# Designing a minibinder against Flavobacterium histidyl-tRNA synthetase

A tryptophan on one of the target's helices, with leucine, isoleucine and valine nearby, is the landmark of this site. The target is histidyl-tRNA synthetase from Flavobacterium, possibly just one domain of it, and the binder is a 65-residue miniprotein with three helices. Every structure and outcome here reflects how a predictive model sees the interface, and none comes from a laboratory measurement.

Target sequence: MKYLRLSRPQFEELADEFAKFLAVQSIDKQQWDEIKANNSAEVERQLDNFSDFIWDGVLSNTAFLEHFTKSIVFLFKCAEENIQAIVIKCADPNLDLTTVEGVNAISDSLFTDLFEIQSGAKNYTPDRNTAIFEIIKQGAFISDGEMFSQIDAVIRG

Starting binder: MFGPAIERLLRELIPYPDPSERIERRRQIRAWFGLPDDDDEAERFLRDLFMGDDDDDDATWRRVK

In silico complex, binder last:
């Protein structure tokens, strides 16, 4: 298994998609009912394979990620060839970047001594989808990239 | 096609939160992966991944200001 087994509620929401996944393998409902009754190992394999298939779809469509801590904001652009990052660190320990006030301070005061900004790019390791999965695993959010794009435009000049 | 399935998973698993929900959502995501509620560990992982050690010749980092 490559990523993470989907939860029971997630499988239930995706029941129609799982049926299609089995149908592509020429497994109809009667055959699946027989597998469930008689071959629990094959059930586990199918659930794992479907989970990896869905995760690959999510990761392939992930264009931007964001991660906020109290003192640091990570903004990621998951481009085709590499991942680009903007890292914003707050010098004021009393300002919490996970709050509305903290985010407003970024918008208002980005190019002051309150914030340090670093930016760069890095190759995916070991591959694109695995690298993105590891970032999501830390609690990063999939985003529309508006914040990355606005700040990138400003820092590029 | 599985496009609707992928979209449903994105909405359920990792929605972009309101600012007031960021800490709780991050904690929920990490818990889903069996990781502890340890914000410093998550931050260190991401810093180490992108801001690197001495051997990372494939990365380019610049202090902007």
């Amino acid at each position: 298994m490559k990523y993470l087994r989907l939860s029971r509620p997630q499988f239930e929401e995706l029941a129609d998609e799982f049926a299609k996944f089995l149908a592509v393998q020429s497994i109809d409902k009667q055959q699946w009912d027989e597998i469930k009754a008689n071959n629990s190992a094959e059930v586990e394999r199918q659930l794992d394979n479907f989970s990896d298939f869905i995760w690959d779809g999510v990761l392939s469509n992930t264009a931007f990620l964001e991660h906020f801590t109290k003192s640091i904001v990570f903004l990621f652009k998951c481009a085709e060839e590499n991942i680009q990052a903007i890292v914003i660190k707050c010098a004021d320990p009393n300002l919490d970047l996970t709050t509305v006030e903290g985010v407003n301070a970024i918008s208002d005061s980005l190019f002051t001594d309150l914030f340090e900004i670093q930016s760069g790019a890095k190759n995916y390791t070991p591959d694109r989808n695995t690298a993105i999965f590891e970032i999501i695993k830390q609690g990063a959010f999939i985003s529309d990239g508006e914040m990355f794009s606005q700040i990138d435009a400003v820092i590029r000049g | 096609m599985f496009g609707p399935a992928i979209e449903r998973l994105l909405r359920e698993l990792i929605p972009y939160p309101d600012p007031s929900e960021r800490i709780e959502r991050r904690r929920q995501i990490r818990a889903w992966f069996g990781l502890p509620d340890d914000d410093d560990e998550a931050e260190r992982f991401l810093r180490d991944l992108f801001m690197g050690d001495d051997d990372d010749d494939d990365a380019t980092w610049r202090r902007v200001k």

In the starting design, the binder's first two helices meet at that tryptophan, Trp55. Helix 2 also runs past the target's Phe141, helix 3 covers its Phe74 and Ile135, and the binder's tail follows the target strand containing Ser119. Each mutant is made from the running best and compared with it. All substitutions are in the binder.

## L46F

L46F, in helix 3, is predicted to diminish binding. The binder's Leu46 rests on the target's His67, Phe74, Ile135 and Gln138. Phenylalanine keeps these and adds Phe76 and Ala140, but the binder's Ile29 loses target Gly139 and its Glu43 loses target Phe74. The rigid ring may gain its contacts by crowding its neighbors. The starting design remains the running best.

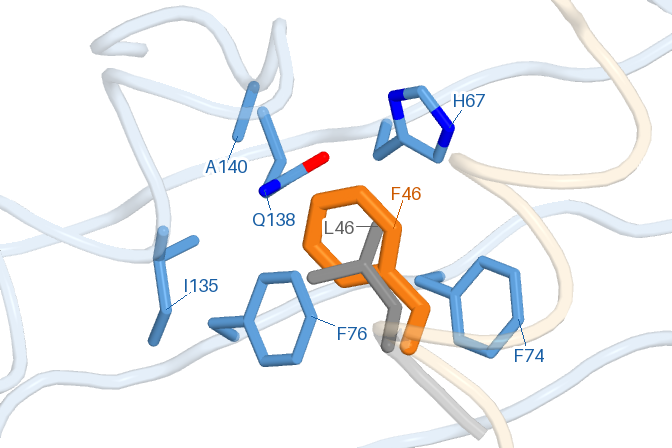
L46F near target His67, Phe74, Phe76 and Ile135, with the old side chain in gray, the new one in orange and target residues in blue. In every panel, a dashed line is a polar contact in that particular model; the text counts only contacts that most of the models share.

## R22W, F45Y and W61L

Together, R22W, F45Y and W61L are predicted to boost binding. In helix 2, Trp22 keeps the arginine's contacts with target Phe68 and Phe141 and adds Val103, a nonpolar group well suited to an indole ring. In helix 3, Tyr45 holds target Gln138 but lets go of Glu134. In the tail, Leu61 stays on target Ser119 while trading Ala85 and Gly120 for Val87 and Gln118. This mutant alone cannot apportion the credit, and all three substitutions carry forward.

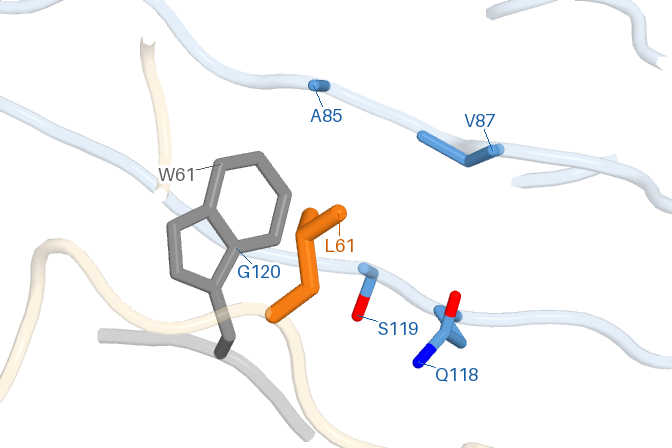
W61L beside target Ala85, Val87, Gln118, Ser119 and Gly120.

## L10M

The model expects L10M, in helix 1, to boost binding. The binder's Leu10 only grazes the target's Val58 and Ile142, whereas methionine settles against both and also reaches Asn61. A longer, flexible, nonpolar side chain probably spans a gap that branched leucine leaves open. Met10 joins the running best.

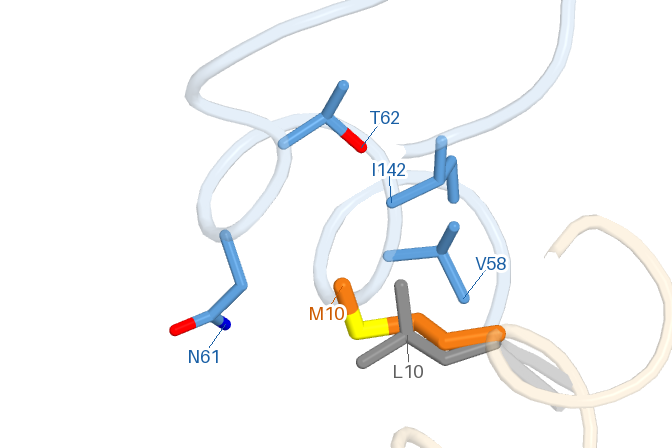
L10M among target Val58, Asn61, Thr62 and Ile142.

## L13P

With L13P, predicted binding diminishes sharply. The binder's Leu13, at the end of helix 1, lies against target Trp55, Ile136 and Ile142 and makes a backbone hydrogen bond with Ile142. The mutant cannot be placed reliably on the target. Proline has no amide hydrogen, restricts the backbone and lacks leucine's reach, so it could disrupt the bond and the packing at once. Leucine stays.

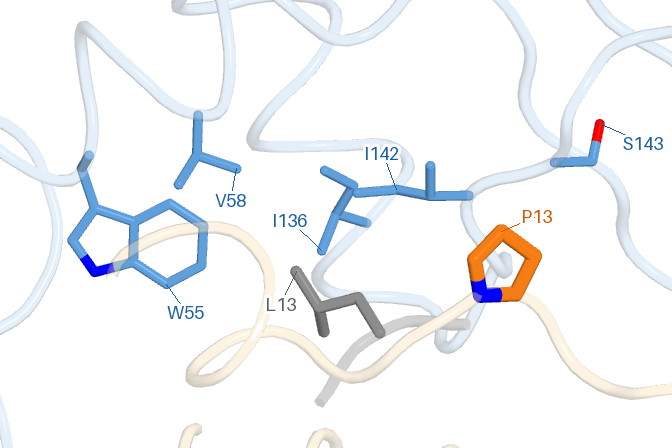
L13P, with the mutant laid onto the earlier design's pose, near target Trp55, Ile136 and Ile142.

## R8K

R8K, in helix 1, leaves predicted binding essentially unchanged. The binder's Arg8 leans on target Glu13, while lysine only brushes Glu13, Leu14 and Glu17. Both offer a positive charge to this acidic stretch, which may be why the exchange matters little. The running best keeps arginine.

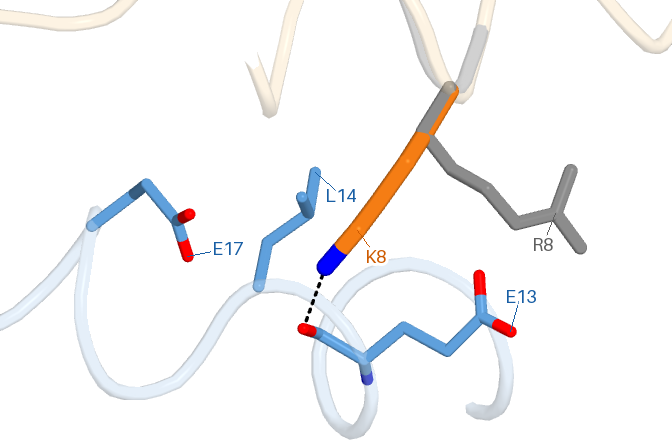
R8K facing target Glu13, Leu14 and Glu17.

## F33L, L46A and R63K

The combination of F33L, L46A and R63K is predicted to diminish binding greatly. In the running best, Phe33 of helix 2 nestles among target Leu4, Trp55, Phe133, Ile136 and Lys137. Leu46 of helix 3 covers target His67, Phe74, Phe76 and Ile135, and the tail's Arg63 forms a salt bridge with target Glu116.

The model finds no dependable arrangement for this mutant. Shrinking two hydrophobic side chains seems a likelier cause than exchanging one positive residue for another, but the effects cannot be separated. None of the three is kept.

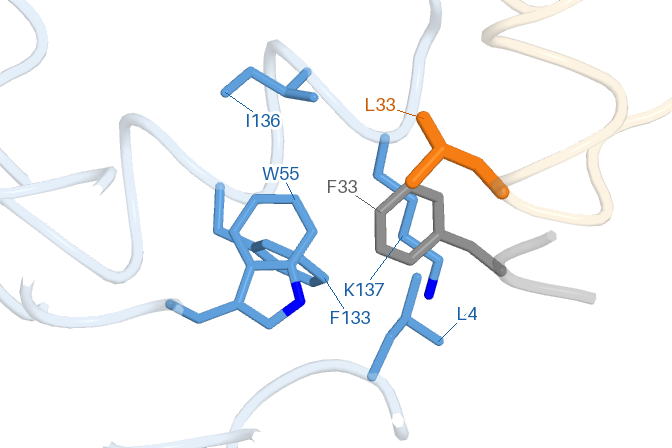
F33L among target Leu4, Trp55, Phe133, Ile136 and Lys137.

## P15G, S20A and F50L

Combining P15G, S20A and F50L strongly diminishes predicted binding. The binder's Pro15, in the loop after helix 1, sits on target Phe141, which glycine scarcely touches. In helix 2, Ala20 gives up serine's faint contact with target Thr98. In helix 3, Leu50 keeps target Phe76 and Ala85 and gains Phe74, but loses Ala121 and Lys122. A looser loop and the missing aromatic ring are both plausible causes. The mutant is set aside.

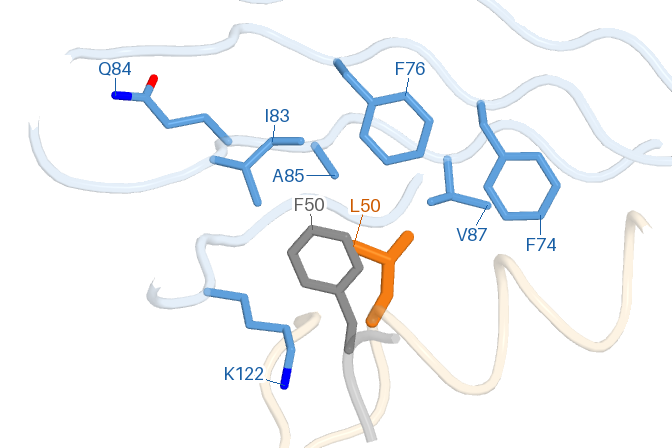
F50L near target Phe74, Phe76, Ala85 and Lys122.

## W22R

W22R, which restores the original helix 2 residue, is predicted to diminish binding by a wide margin. The binder's Trp22 contacts target Phe68, Val103 and Phe141, while arginine retains only Phe141. This nonpolar patch appears to prefer a broad ring to a charged chain. Because the reversion isolates position 22, it suggests that tryptophan contributed to the earlier triple mutant's gain. Trp22 stays.

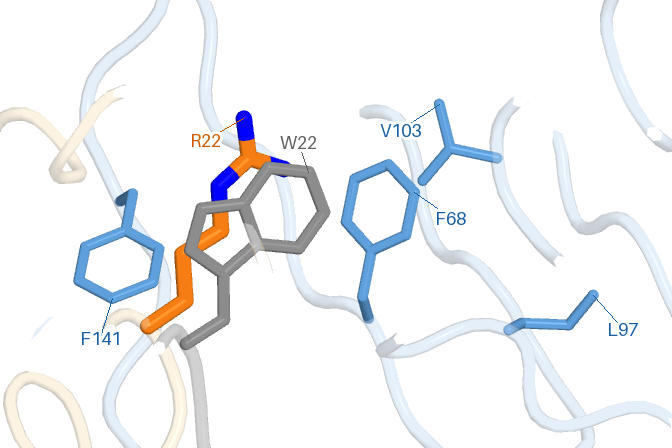
W22R beside target Phe68, Leu97, Val103 and Phe141.

## E43S

Predicted binding diminishes with E43S, in helix 3. The binder's Glu43 lies along target Ile72 and Phe74, whereas serine makes only glancing contact with His67, Thr69 and Phe74. Glutamate's methylene groups can pack against nonpolar neighbors despite its charged tip, and serine is probably too short to do so. Glutamate is retained.

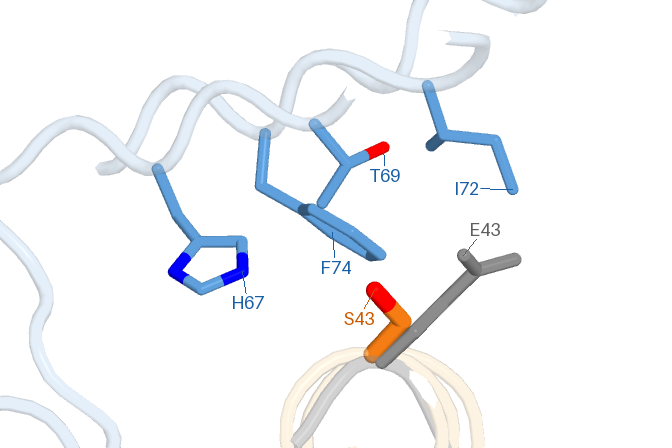
E43S near target His67, Thr69, Ile72 and Phe74.

## R62L

R62L, in the tail, makes no appreciable difference to predicted binding. Arginine and leucine form the same backbone hydrogen bond with target Ser119. Such a bond needs no particular side-chain chemistry, which likely explains the tolerance. The substitution is not carried forward.

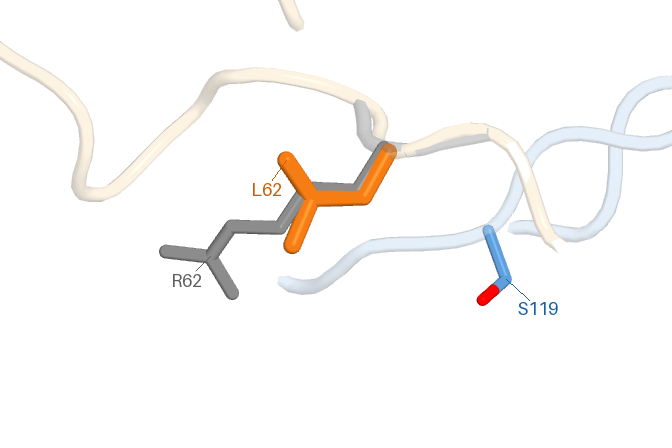
R62L next to target Ser119.

## D54I

Computed binding holds about level with D54I, in the acidic loop after helix 3. Neither aspartate nor isoleucine makes lasting contact with the target, so the new hydrophobic side chain apparently has nothing to cover. The running best keeps Asp54.

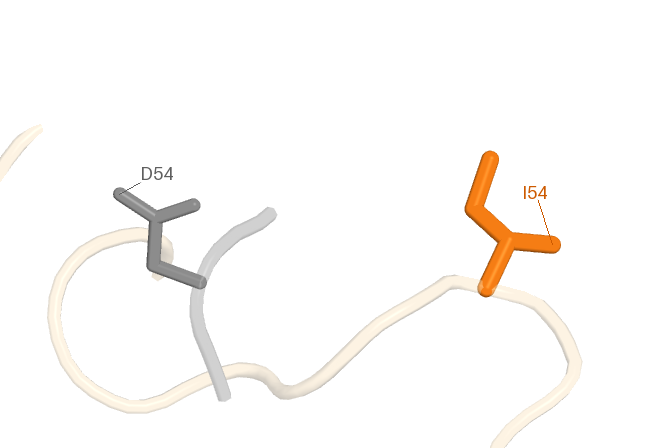
D54I, with the old binder laid onto the new pose and no target residue close enough to draw.

## D58S

D58S, farther along that loop, is likewise predicted to leave binding much as it was. The binder's Asp58 skims target Ala121 and Lys122, and serine skims these and Asn123. Losing the charge seems to cost little at such a loose contact. The running best is unchanged.

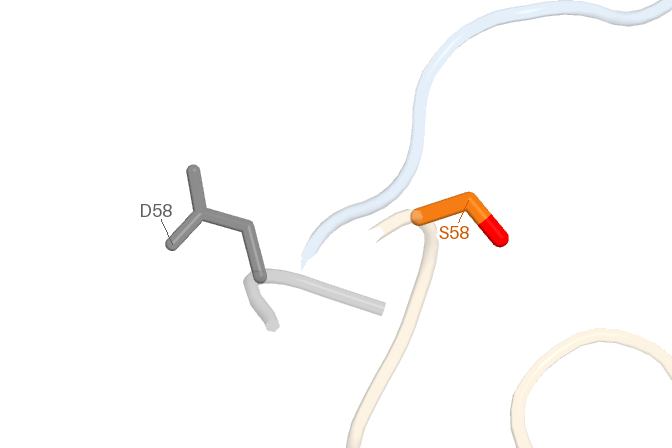
D58S, with the old binder laid onto the new pose and no target residue near enough to show.

## L9Q

The prediction for L9Q, in helix 1, is greatly diminished binding. The binder's Leu9 fits among target Leu6, Ile54, Trp55 and Val58. Glutamine keeps Ile54 and Val58 and forms a hydrogen bond with target Gln10, but loses Leu6 and Trp55. The new bond probably cannot repay the cost of putting a polar amide in a hydrophobic pocket. Leu9 is kept.

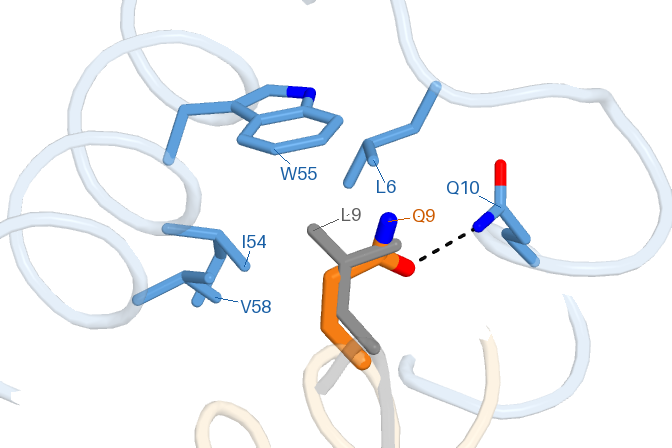
L9Q among target Leu6, Gln10, Ile54, Trp55 and Val58.

## L9R

L9R is also predicted to diminish binding severely. Leucine's fit against target Leu6, Ile54, Trp55 and Val58 gives way to a complex the model cannot position with confidence. Arginine is long and charged, and its result, like glutamine's, suggests that this pocket needs a nonpolar occupant. Leucine again stays.

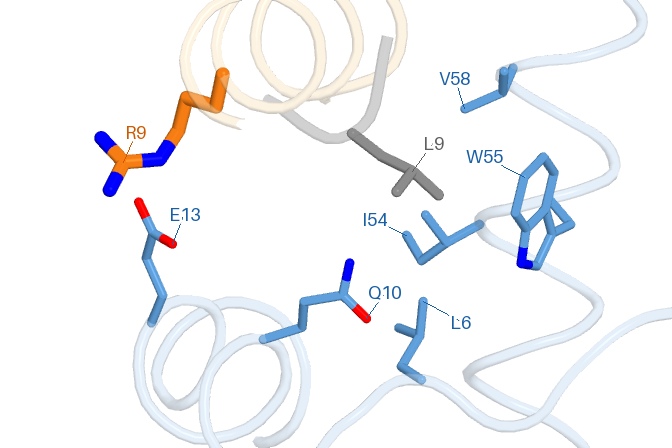
L9R, with the mutant laid onto the earlier design's pose, near target Leu6, Ile54, Trp55 and Val58.

## P15V, F33V and A59I

As a set, P15V, F33V and A59I are expected to diminish binding substantially. The binder's Val15 keeps proline's contact with target Phe141 and adds Ser143 and a backbone hydrogen bond to Ile142. In the tail, Ile59 grazes target Ala121 and Lys122, just as alanine does. In helix 2, Val33 holds target Leu4 and Lys137 but loses Trp55, Phe133 and Ile136.

That emptied pocket is the most visible suspect, although neither Phe33 nor Pro15 has been changed on its own. All three substitutions are dropped.

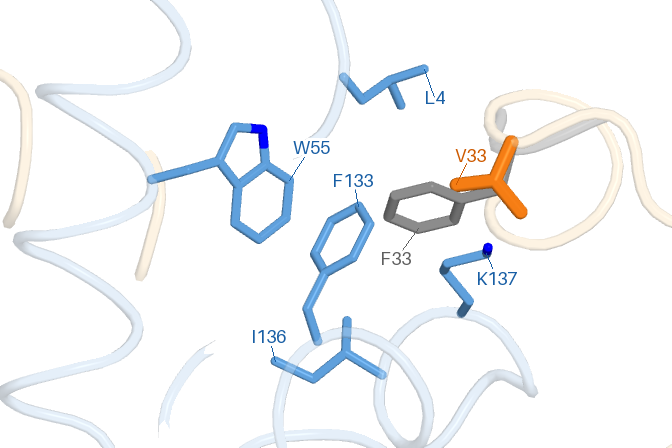
F33V among target Leu4, Trp55, Phe133, Ile136 and Lys137.

## D37P

D37P, in the loop between helices 2 and 3, is predicted to boost binding. Neither residue steadily touches the target, and the only change elsewhere is that the binder's Phe33 loses target Ile136, so the contacts do not explain the gain. Proline may stiffen the loop and help hold the helices in place. This mutant becomes the running best.

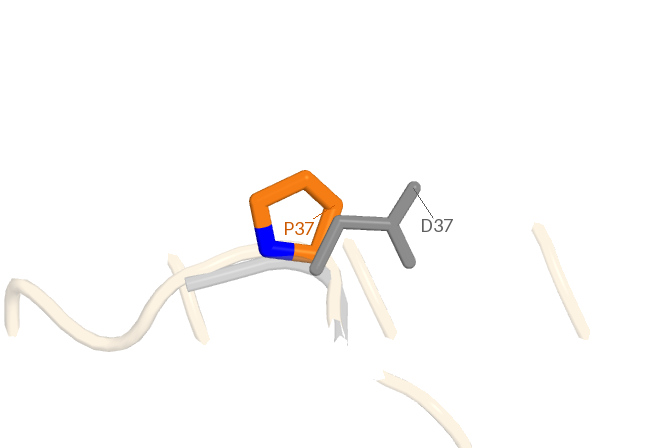
D37P, with no target residue close enough to draw.

## E43D

Shortening the helix 3 glutamate with E43D diminishes predicted binding. The binder's Glu43 rests on target Thr69, Ile72 and Phe74. Aspartate keeps Thr69 and forms a hydrogen bond with His67, but loses both nonpolar partners. Together with the serine mutant, this suggests that charge alone is insufficient and that reach, or glutamate's greater preference for helices, matters. Glu43 stays.

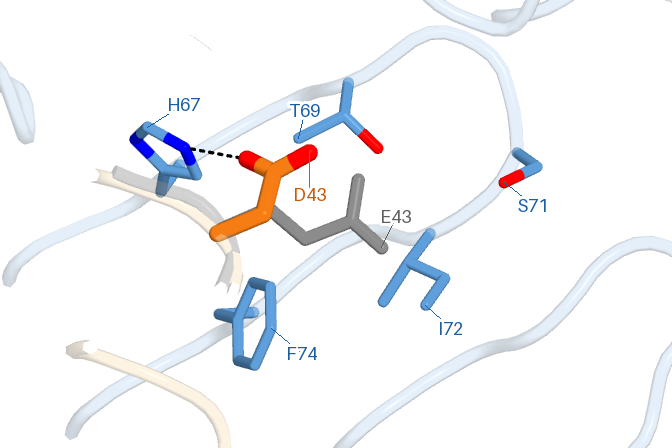
E43D near target His67, Thr69, Ile72 and Phe74.

## L35V

L35V, in the loop after helix 2, brings a steep fall in predicted binding. Leucine and valine both touch target Lys137, so the contacts offer no clear explanation. Valine is shorter and branches closer to the backbone, which might disturb the loop or the binder's own packing. Leucine is retained.

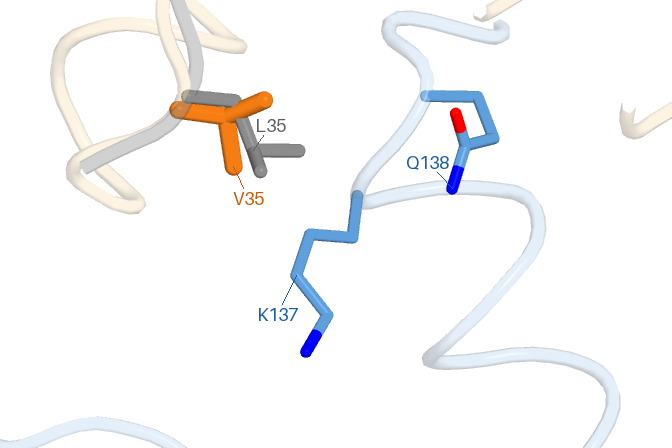
L35V beside target Lys137 and Gln138.

## The final design

The best design overall carries L10M, R22W, D37P, F45Y and W61L. It is predicted to bind far better than the starting design, and its interface is modelled with confidence.

Final binder: MFGPAIERLMRELIPYPDPSEWIERRRQIRAWFGLPPDDDEAERYLRDLFMGDDDDDDATLRRVK

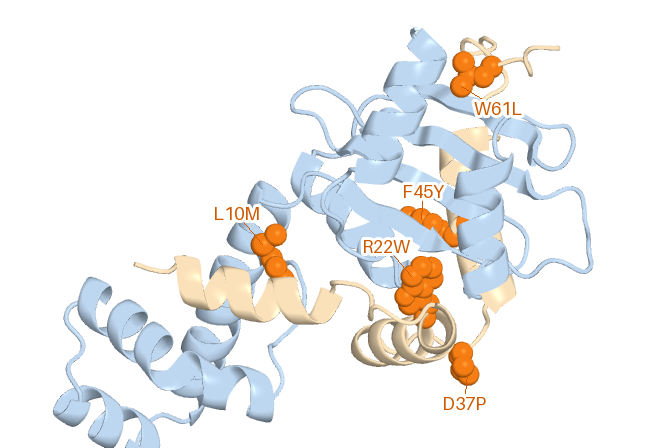
The whole final complex, with the target in pale blue, the binder in pale orange and side chains that differ from the start as orange spheres.

## What this target wants from a binder

The predictions favor close-fitting nonpolar side chains around the target's Trp55, Val58 and Ile142: leucine at binder position 9, methionine at 10 and leucine at 13, with its backbone hydrogen bond intact. They also favor tryptophan at binder position 22, against target Phe68, Val103 and Phe141. The binder's Phe33, Phe50 and Pro15 look worth keeping, though that evidence comes only from combined substitutions.

Against the target's Phe74, the model prefers leucine to phenylalanine at binder position 46, and glutamate to shorter residues at 43. In the loop between helices 2 and 3, it favors Leu35 and Pro37 for reasons the contacts do not reveal. Binder positions 8, 54, 58 and 62 each tolerate the one substitution tried.

The predictions argue against polar or charged residues at binder positions 9 and 22, proline at 13, and trimming side chains that cover nonpolar surface. They also warn against judging a substitution by the contacts it adds, since a new hydrogen bond or a bigger ring can come at the expense of existing packing.